# Fitting a nanobody to a strand of HypA

A protein strand offers a binder two kinds of chemistry at once: backbone groups that need precisely placed hydrogen-bond partners, and side chains that need neighbors of suitable shape and charge. At this site on the hydrogenase maturation nickel metallochaperone HypA from Gemmatimonadota, a nanobody must meet both demands while accommodating a nearby helix and a highly charged tail. All structures and outcomes here are computed by a predictive model, and none is measured in an experiment.

Target sequence: MHEMSLALEVCRIAKRHVSREQLEQIVEVGIEVGDQSGVEPDSLEFWLESMLTTPPFKQGRPVITRVRGDVLRVSYLEVDDGRPDD

Starting nanobody: EVQLVESGGGLVQPGGSLRLSCAASGFTFSNYYMSWVRQAPGKGLEWIGRISRDGRTIYNPSLESLVTISRDNSKNTLYLQMNSLRAEDTATYYCARSSYGIIPLGGAEGLDVWGQGTTVTVSS

Modelled complex:
Amino acid sequence: MHEMSLALEVCRIAKRHVSREQLEQIVEVGIEVGDQSGVEPDSLEFWLESMLTTPPFKQGRPVITRVRGDVLRVSYLEVDDGRPDD
Amino acid sequence: EVQLVESGGGLVQPGGSLRLSCAASGFTFSNYYMSWVRQAPGKGLEWIGRISRDGRTIYNPSLESLVTISRDNSKNTLYLQMNSLRAEDTATYYCARSSYGIIPLGGAEGLDVWGQGTTVTVSS
Repeated sequence: MHEMSLALEVCRIAKRHVSREQLEQIVEVGIEVGDQSGVEPDSLEFWLESMLTTPPFKQGRPVITRVRGDVLRVSYLEVDDGRPDD
Repeated sequence: EVQLVESGGGLVQPGGSLRLSCAASGFTFSNYYMSWVRQAPGKGLEWIGRISRDGRTIYNPSLESLVTISRDNSKNTLYLQMNSLRAEDTATYYCARSSYGIIPLGGAEGLDVWGQGTTVTVSS
């Protein structure tokens, strides 16, 4: 389960960058997947769709961008706290 | 209205140092994650790093030894310190603001306001 282990690492990265209360506010996780990374994007997406909607997460979804090279990177998190931006 | 204006670019010799500034206006600067991005002539965008609202930084690993990002929220100003510059660091350097709610971790996605850029040329 190579992609499952990678999805767990993506979730660990998210947990490191927001508070536990904010995990339920995550609506999007951006990931770059390179064509030389050895990662199947659809399989990673499948696992992340499950994990990002399972506690301690609630309503997250993965957004995978396919790039060139040996790249696997969490590029951003999006949180929705209900406040309008400036 | 919402604006980012970079300054401090110019010609510098190899091995030199340069500090770029980015003046922000028209929004509550202290509420936003900020990033630096560069584009070498004929190349794509390269994300340099980001700084959180309270000053915590993450850098592109390939540039980490070269750069330091800082901010002064009381002056609405973002900074990029560059050291030990090389010819391949010649580029246009942009500051950029994350959309509200976006926490950038390693790429240029989610950046909604960009400056016009300042050009750094590293040449003897």

Numbering is sequential along each chain and follows no antibody convention. In the starting model, the binder's third complementarity-determining region (CDR3) lies along the strand, where Gly101, Ile103 and Leu105 form backbone hydrogen bonds with target Val79, Leu77 and Ser75, respectively. Binder Tyr100 hydrogen-bonds to target Asp81, while CDR1 meets the target's terminal Asp86. Each design is made from, and compared with, the best sequence so far, called the parent sequence. Swaps always refer to the binder.

## CDR2 and the contacts around target Ser75

Design 1 makes the CDR2 swap p.Arg56Ser, and predicted affinity rises. Neither the long, positively charged arginine nor the small, neutral serine keeps a steady contact with HypA, so the contacts do not explain the gain. Ser56 becomes part of the parent sequence.

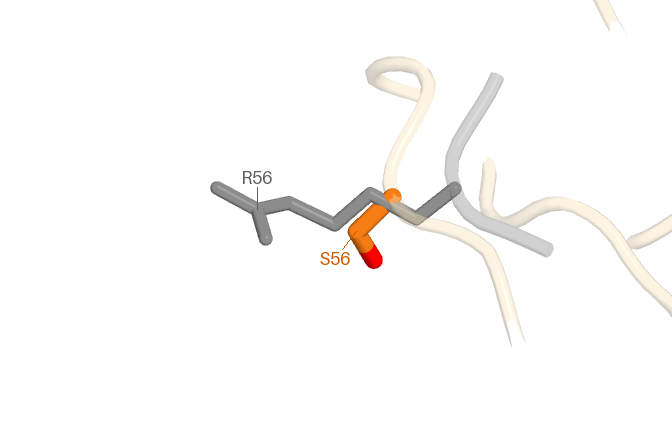
The swap p.Arg56Ser, with the old side chain gray and the new one orange; target residues, blue in close-ups, are too distant to appear here. Here and below, any dashes link polar atoms that lie close in one sampled model; the text follows the consensus of the predictions, so the two can differ.

In design 2, p.Leu105His is predicted to be strongly deleterious. In the parent sequence, this CDR3 leucine nestles among target His17, Val74, Tyr76 and Leu77 while its backbone pairs with target Ser75. With histidine, the binder cannot be placed confidently on HypA. A flat, polar ring is probably a poor substitute for a branched hydrocarbon in this largely nonpolar niche between helix and strand. Leu105 stays.

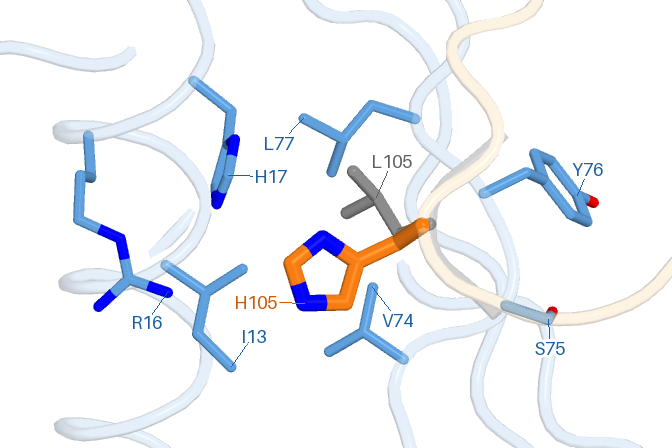
The swap p.Leu105His among target Ile13, His17, Val74, Tyr76 and Leu77.

Design 3 carries p.Asp54Ser, which is predicted to be neutral. This CDR2 position has no lasting target partner with or without its negative charge. Elsewhere, a hydrogen bond from binder Tyr100 to target Arg83 disappears at no evident cost. The swap is not carried forward.

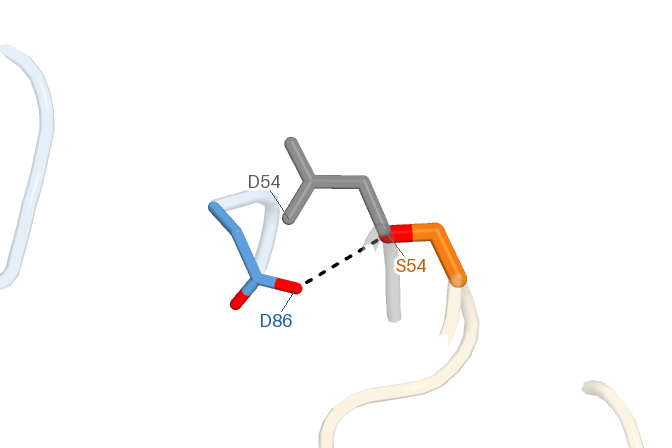
The swap p.Asp54Ser, shown with target Asp86.

The CDR3 swap in design 4, p.Gly106Val, is computed to be favorable. Glycine only grazes target Arg73, Val74 and Ser75, whereas valine rests against Arg73 and makes a backbone hydrogen bond with Ser75. Neighboring binder Leu105 also gains packing against that serine, although the bond from binder Tyr100 to target Arg83 is lost. Valine's branched side chain favors an extended backbone, so it plausibly steadies the loop and reinforces the strand pairing. The parent sequence now includes Ser56 and Val106.

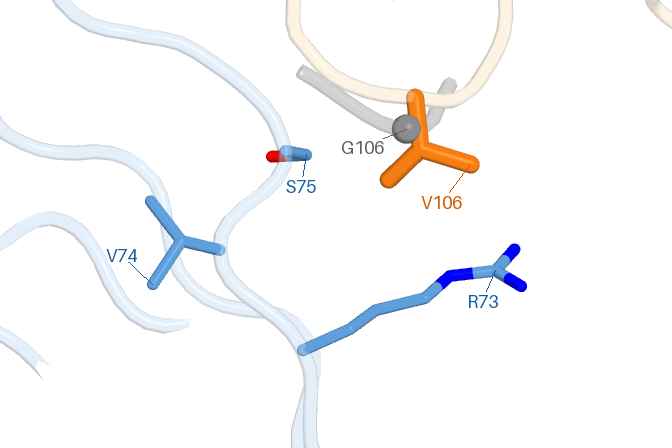
The swap p.Gly106Val beside target Arg73, Val74 and Ser75.

Design 5 combines p.Tyr32Gly with p.Val106Pro, and predicted affinity falls sharply. No reliable bound arrangement emerges. In the parent sequence, CDR1 Tyr32 only brushes target Asp86, while Val106 pairs with target Ser75. Proline lacks an amide hydrogen and restricts the backbone, which could disrupt that pairing, but losing the tyrosine ring could also loosen CDR1. The two effects cannot be separated, and neither swap is kept.

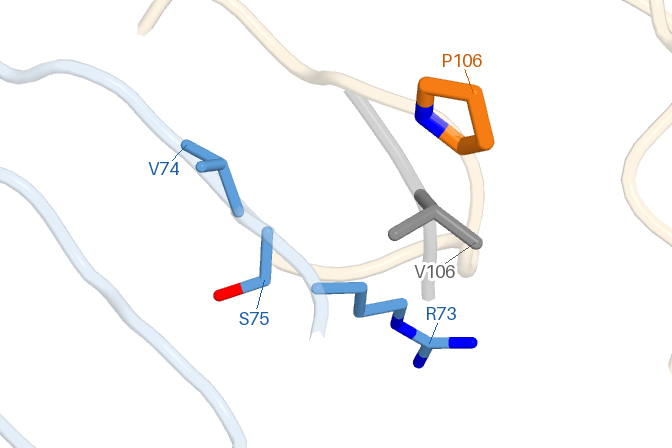
The swap p.Val106Pro with target Arg73, Val74 and Ser75.

## CDR1 and CDR3 along the strand and tail

In design 6, p.Tyr32Asp and p.Ile102Thr together are computed to be highly unfavorable. Binder Ile102 normally lies against target Tyr76 and Glu78, but this variant yields no trustworthy complex. Threonine would offer the aromatic ring less nonpolar surface, and the new aspartate could bring negative charge near target Asp86. Either might contribute, and the parent sequence stands.

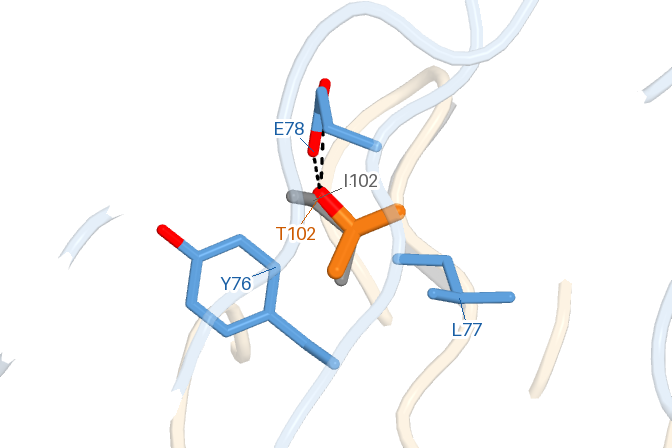
The swap p.Ile102Thr next to target Tyr76, Leu77 and Glu78.

Design 7 introduces p.Ile103Phe alone, and predicted affinity falls steeply. The original isoleucine packs against target Val79 and pairs through its backbone with target Leu77. With phenylalanine, the model finds no convincing placement for the binder. Both residues are hydrophobic, so shape is the likely difficulty: a broad, rigid ring may not fit while the two backbones remain paired. Ile103 is retained.

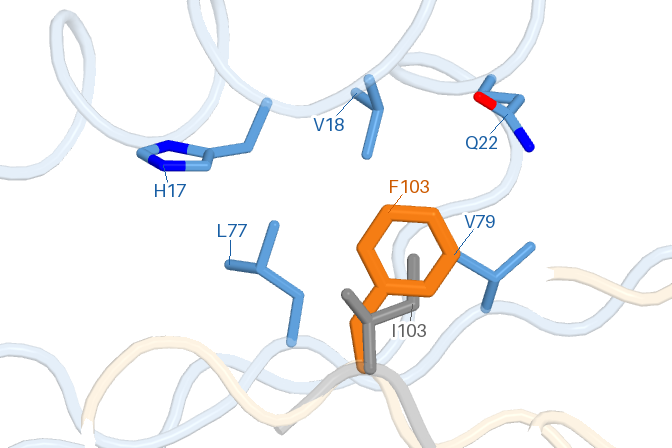
The swap p.Ile103Phe with target His17, Val18, Gln22, Leu77 and Val79.

The pair in design 8, p.Asn31Lys and p.Tyr100Met, is predicted to be strongly deleterious. Methionine preserves packing against target Asp85 but loses the tyrosine's hydrogen bond to target Asp81. In CDR1, position 31 merely trades a glancing contact with target Arg83 for one with target Asp86. Binder Arg53 also ends up near the like-charged target Arg83. The missing bond and added repulsion could both matter, but neither swap can be blamed alone, and both are dropped.

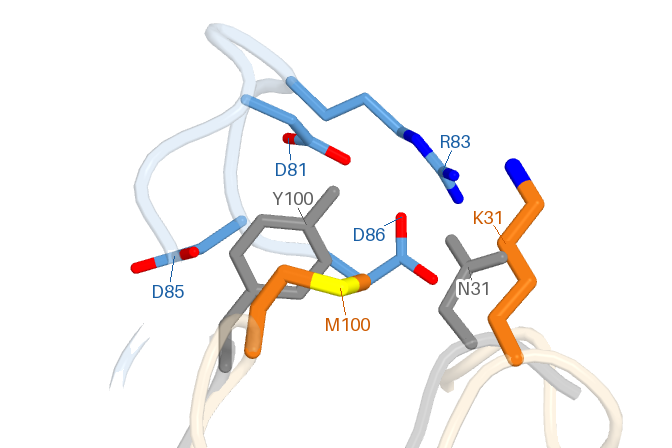
The swaps p.Tyr100Met and p.Asn31Lys near target Asp81, Arg83, Asp85 and Asp86.

Design 9 joins p.Tyr32Ile to p.Tyr100Phe and is computed to be unfavorable. Phenylalanine lies against target Arg83, Pro84 and Asp85 but has no hydroxyl to offer target Asp81. Binder position 32 loses its faint contact with target Asp86. The result suggests that ring packing does not replace the hydrogen bond, though the accompanying CDR1 swap leaves this uncertain. The parent sequence is unchanged.

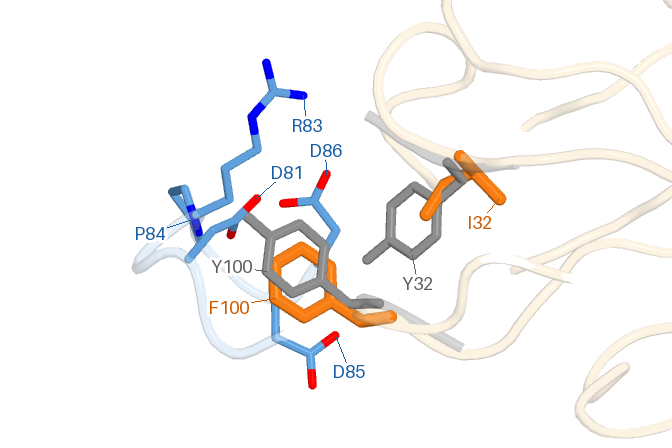
The swaps p.Tyr100Phe and p.Tyr32Ile with target Asp81, Arg83, Pro84, Asp85 and Asp86.

With p.Ile102Lys and p.Ile103Leu in design 10, predicted affinity falls a long way. The two isoleucines ordinarily cover target Tyr76, Glu78 and Val79 between them, and without them the modelled complex is too uncertain to interpret. One swap puts a charge at a packing position, and the other moves a side-chain branch away from the backbone. Either could disturb the fit, and neither is adopted.

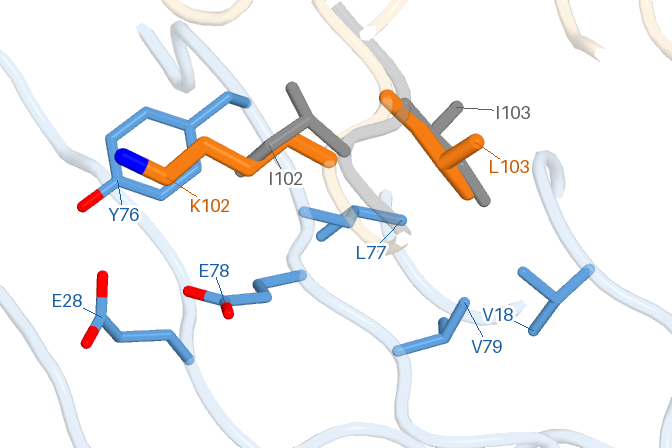
The swaps p.Ile103Leu and p.Ile102Lys around target Val18, Tyr76, Leu77, Glu78 and Val79.

Design 11, containing p.Gly101Asp and p.Ile102Tyr, is computed to be very unfavorable. Again the binder has no dependable placement. Its Gly101 normally pairs with the backbone of target Val79, where aspartate would add bulk and negative charge beside an acidic stretch. Tyrosine at binder position 102 might also crowd target Tyr76. These explanations remain unseparated, and both original residues stay.

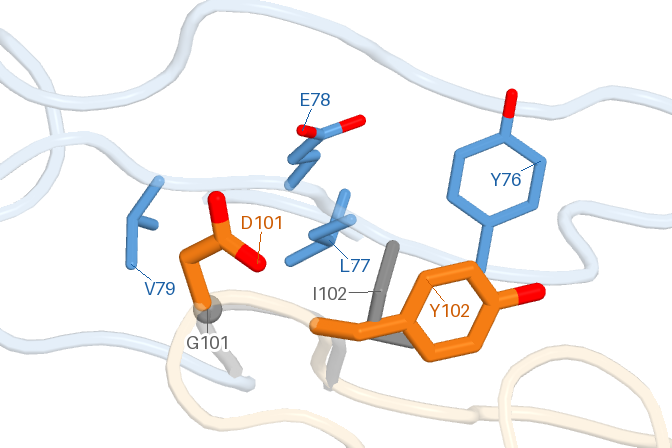
The swaps p.Gly101Asp and p.Ile102Tyr along target Tyr76 through Val79.

In design 12, the single swap p.Tyr100Arg is predicted to be deleterious. Arginine packs against target Arg83 and Asp85, but the hydrogen bond to target Asp81 is gone, and two positive side chains now sit close together. Repulsion may therefore offset any attraction to the acidic tail. Methionine, phenylalanine and arginine all forfeit the same hydrogen bond, which supports a role for the tyrosine hydroxyl. Tyr100 remains.

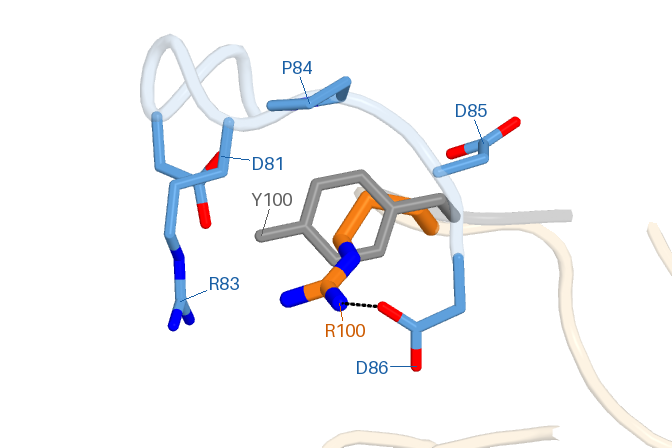
The swap p.Tyr100Arg beside target Asp81, Arg83 and Asp85.

Design 13 makes the swap p.Ile103Val, and predicted affinity falls. Valine maintains the backbone bond to target Leu77, but it now packs against that leucine instead of target Val79. Being one carbon shorter, it probably cannot reach as far across the nonpolar surface. Taken with the phenylalanine result, this implies a narrow size preference, and isoleucine is kept.

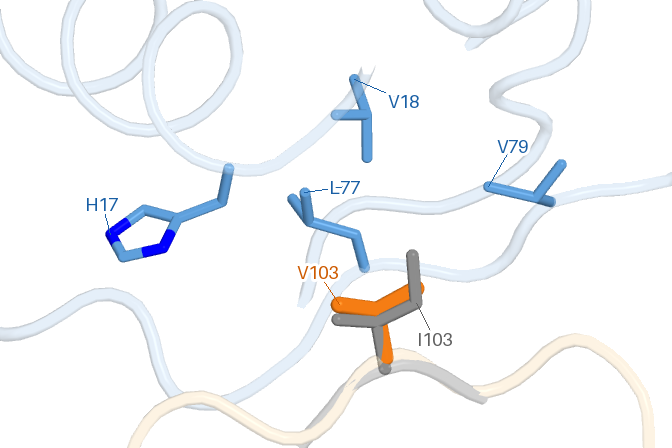
The swap p.Ile103Val with target His17, Val18, Leu77 and Val79.

## Beside target His17

Design 14 couples p.Ile58Met with p.Ile103Leu and is predicted to be severely deleterious. In the parent sequence, CDR2 Ile58 just reaches target His17, while Ile103 sits against target Val79. The variant gives no credible bound structure. Both designs containing Leu103 behave this way, which casts suspicion on its altered branching, but each includes a second swap. This pair is also set aside.

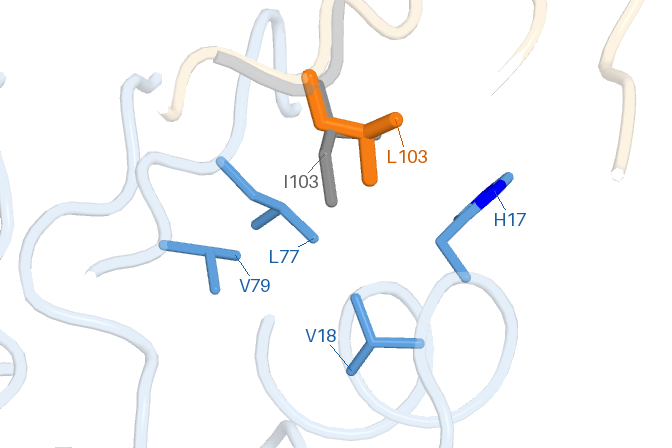
The swap p.Ile103Leu near target His17, Val18, Leu77 and Val79.

In design 15, p.Ile58His is computed to be unfavorable. Histidine packs against target His17 more fully than isoleucine does, and binder Arg50 gains a hydrogen bond to the same residue. Binder Arg53 forms a salt bridge with target Asp81 but also approaches the positive target Arg83. That repulsion may offset the gains, although the contacts give no clear explanation. Added interactions need not improve a prediction, and Ile58 stays.

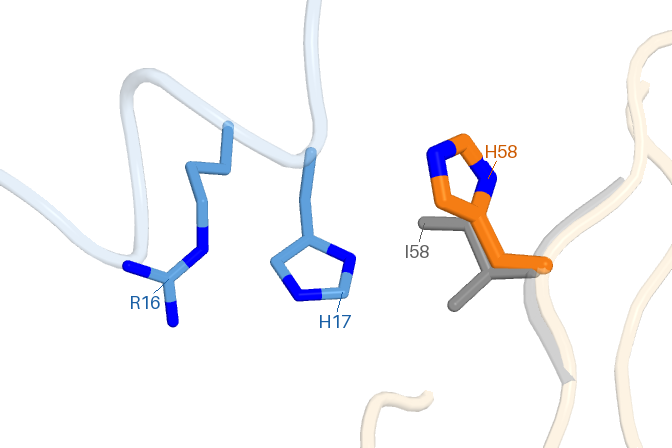
The swap p.Ile58His beside target Arg16 and His17, with the old binder superimposed on the new pose.

## Around target Tyr76, Glu78 and Asp86

Design 16 carries p.Ile102Lys by itself, and predicted affinity falls markedly. Lysine still lies against target Tyr76 and Glu78 and even forms a salt bridge with the glutamate. Elsewhere, binder Phe27 gains contact with target Asp86, while binder Glu109 loses a hydrogen bond to target Ser75. Isoleucine's compact nonpolar shape and preference for strands are probably worth more here than an ion pair. This swap could by itself account for much of the loss in design 10, and it is discarded.

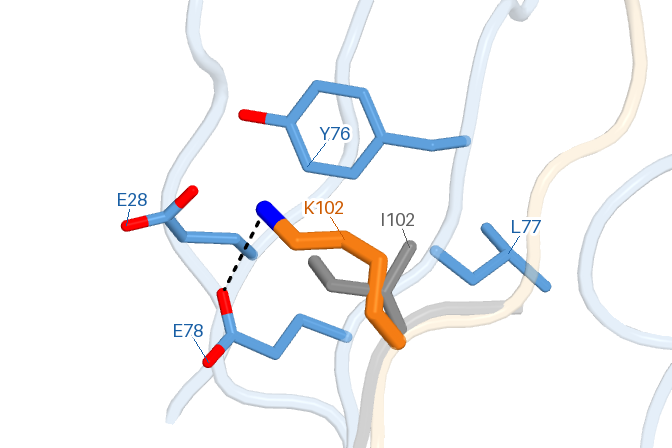
The swap p.Ile102Lys with target Glu28, Tyr76, Leu77 and Glu78.

The swap in design 17, p.Pro104Leu, is predicted to be strongly deleterious. Both residues only skim target Ser75 and Tyr76, so direct packing explains little, though the bond from binder Glu109 to target Ser75 again disappears. Proline's ring may hold CDR3 in a shape that positions its neighbors. The parent sequence keeps Pro104.

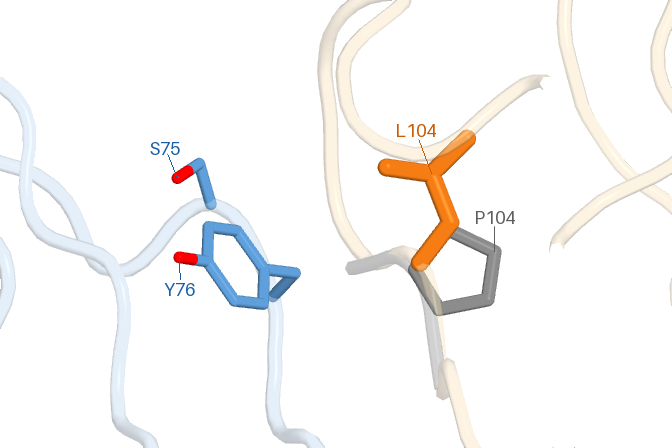
The swap p.Pro104Leu next to target Ser75 and Tyr76.

Design 18 combines p.Thr28His with p.Ser99Lys and is predicted to be beneficial. In CDR1, histidine preserves threonine's hydrogen bonding to target Asp86 and shows an additional bond through its backbone. In CDR3, Ser99 has no steady partner, whereas the longer, positive lysine reaches target Glu78 to form a salt bridge. Unlike design 16, this engages the glutamate while leaving binder Ile102 in place. Either swap or both may supply the gain, and both are carried forward.

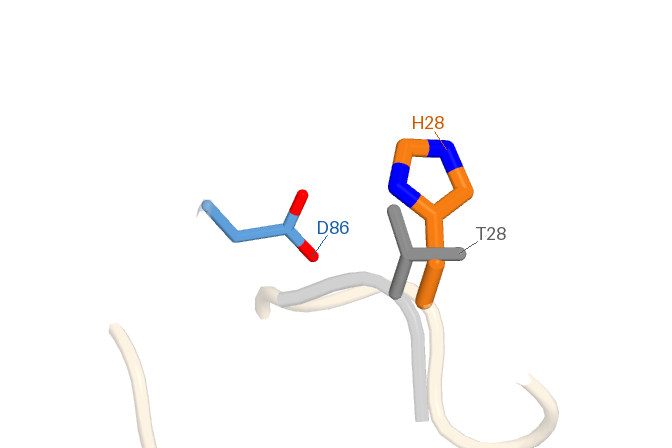
The swap p.Thr28His beside target Asp86.

## The whole interface

Design 18 is the best overall, carrying p.Thr28His, p.Arg56Ser, p.Ser99Lys and p.Gly106Val. Its interface is modelled with confidence, and it is computed to be far more favorable than the starting nanobody.

Final nanobody: EVQLVESGGGLVQPGGSLRLSCAASGFHFSNYYMSWVRQAPGKGLEWIGRISRDGSTIYNPSLESLVTISRDNSKNTLYLQMNSLRAEDTATYYCARSKYGIIPLVGAEGLDVWGQGTTVTVSS

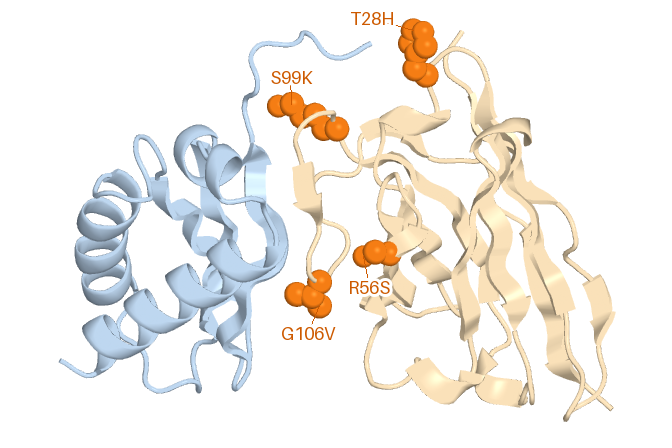
The final complex, with HypA pale blue, the binder pale orange and side chains that differ from the start as orange spheres.

The predictions favor a CDR3 whose backbone pairs with target Ser75, Leu77 and Val79 and whose side chains closely match the surrounding surface. On the binder, that means a small Gly101, nonpolar isoleucines at 102 and 103, a rigid Pro104, Leu105 between the target's helix and strand, and Val106 against target Arg73. Around this core they favor polar partners: binder Tyr100 for target Asp81, and CDR1 residues including Tyr32 for target Asp86. Binder His28 and Lys99, the latter bridging to target Glu78, are supported as a pair, and Ser56 is preferred to arginine for reasons the contacts do not reveal.

The predictions argue against lysine at binder position 102, a larger or smaller residue at 103, leucine at 104, and histidine at 58 or 105. They also disfavor giving up the Tyr100 hydrogen bond or placing positive charge near target Arg83. Charged contacts appear most useful when they supplement the nonpolar core and leave its packing intact.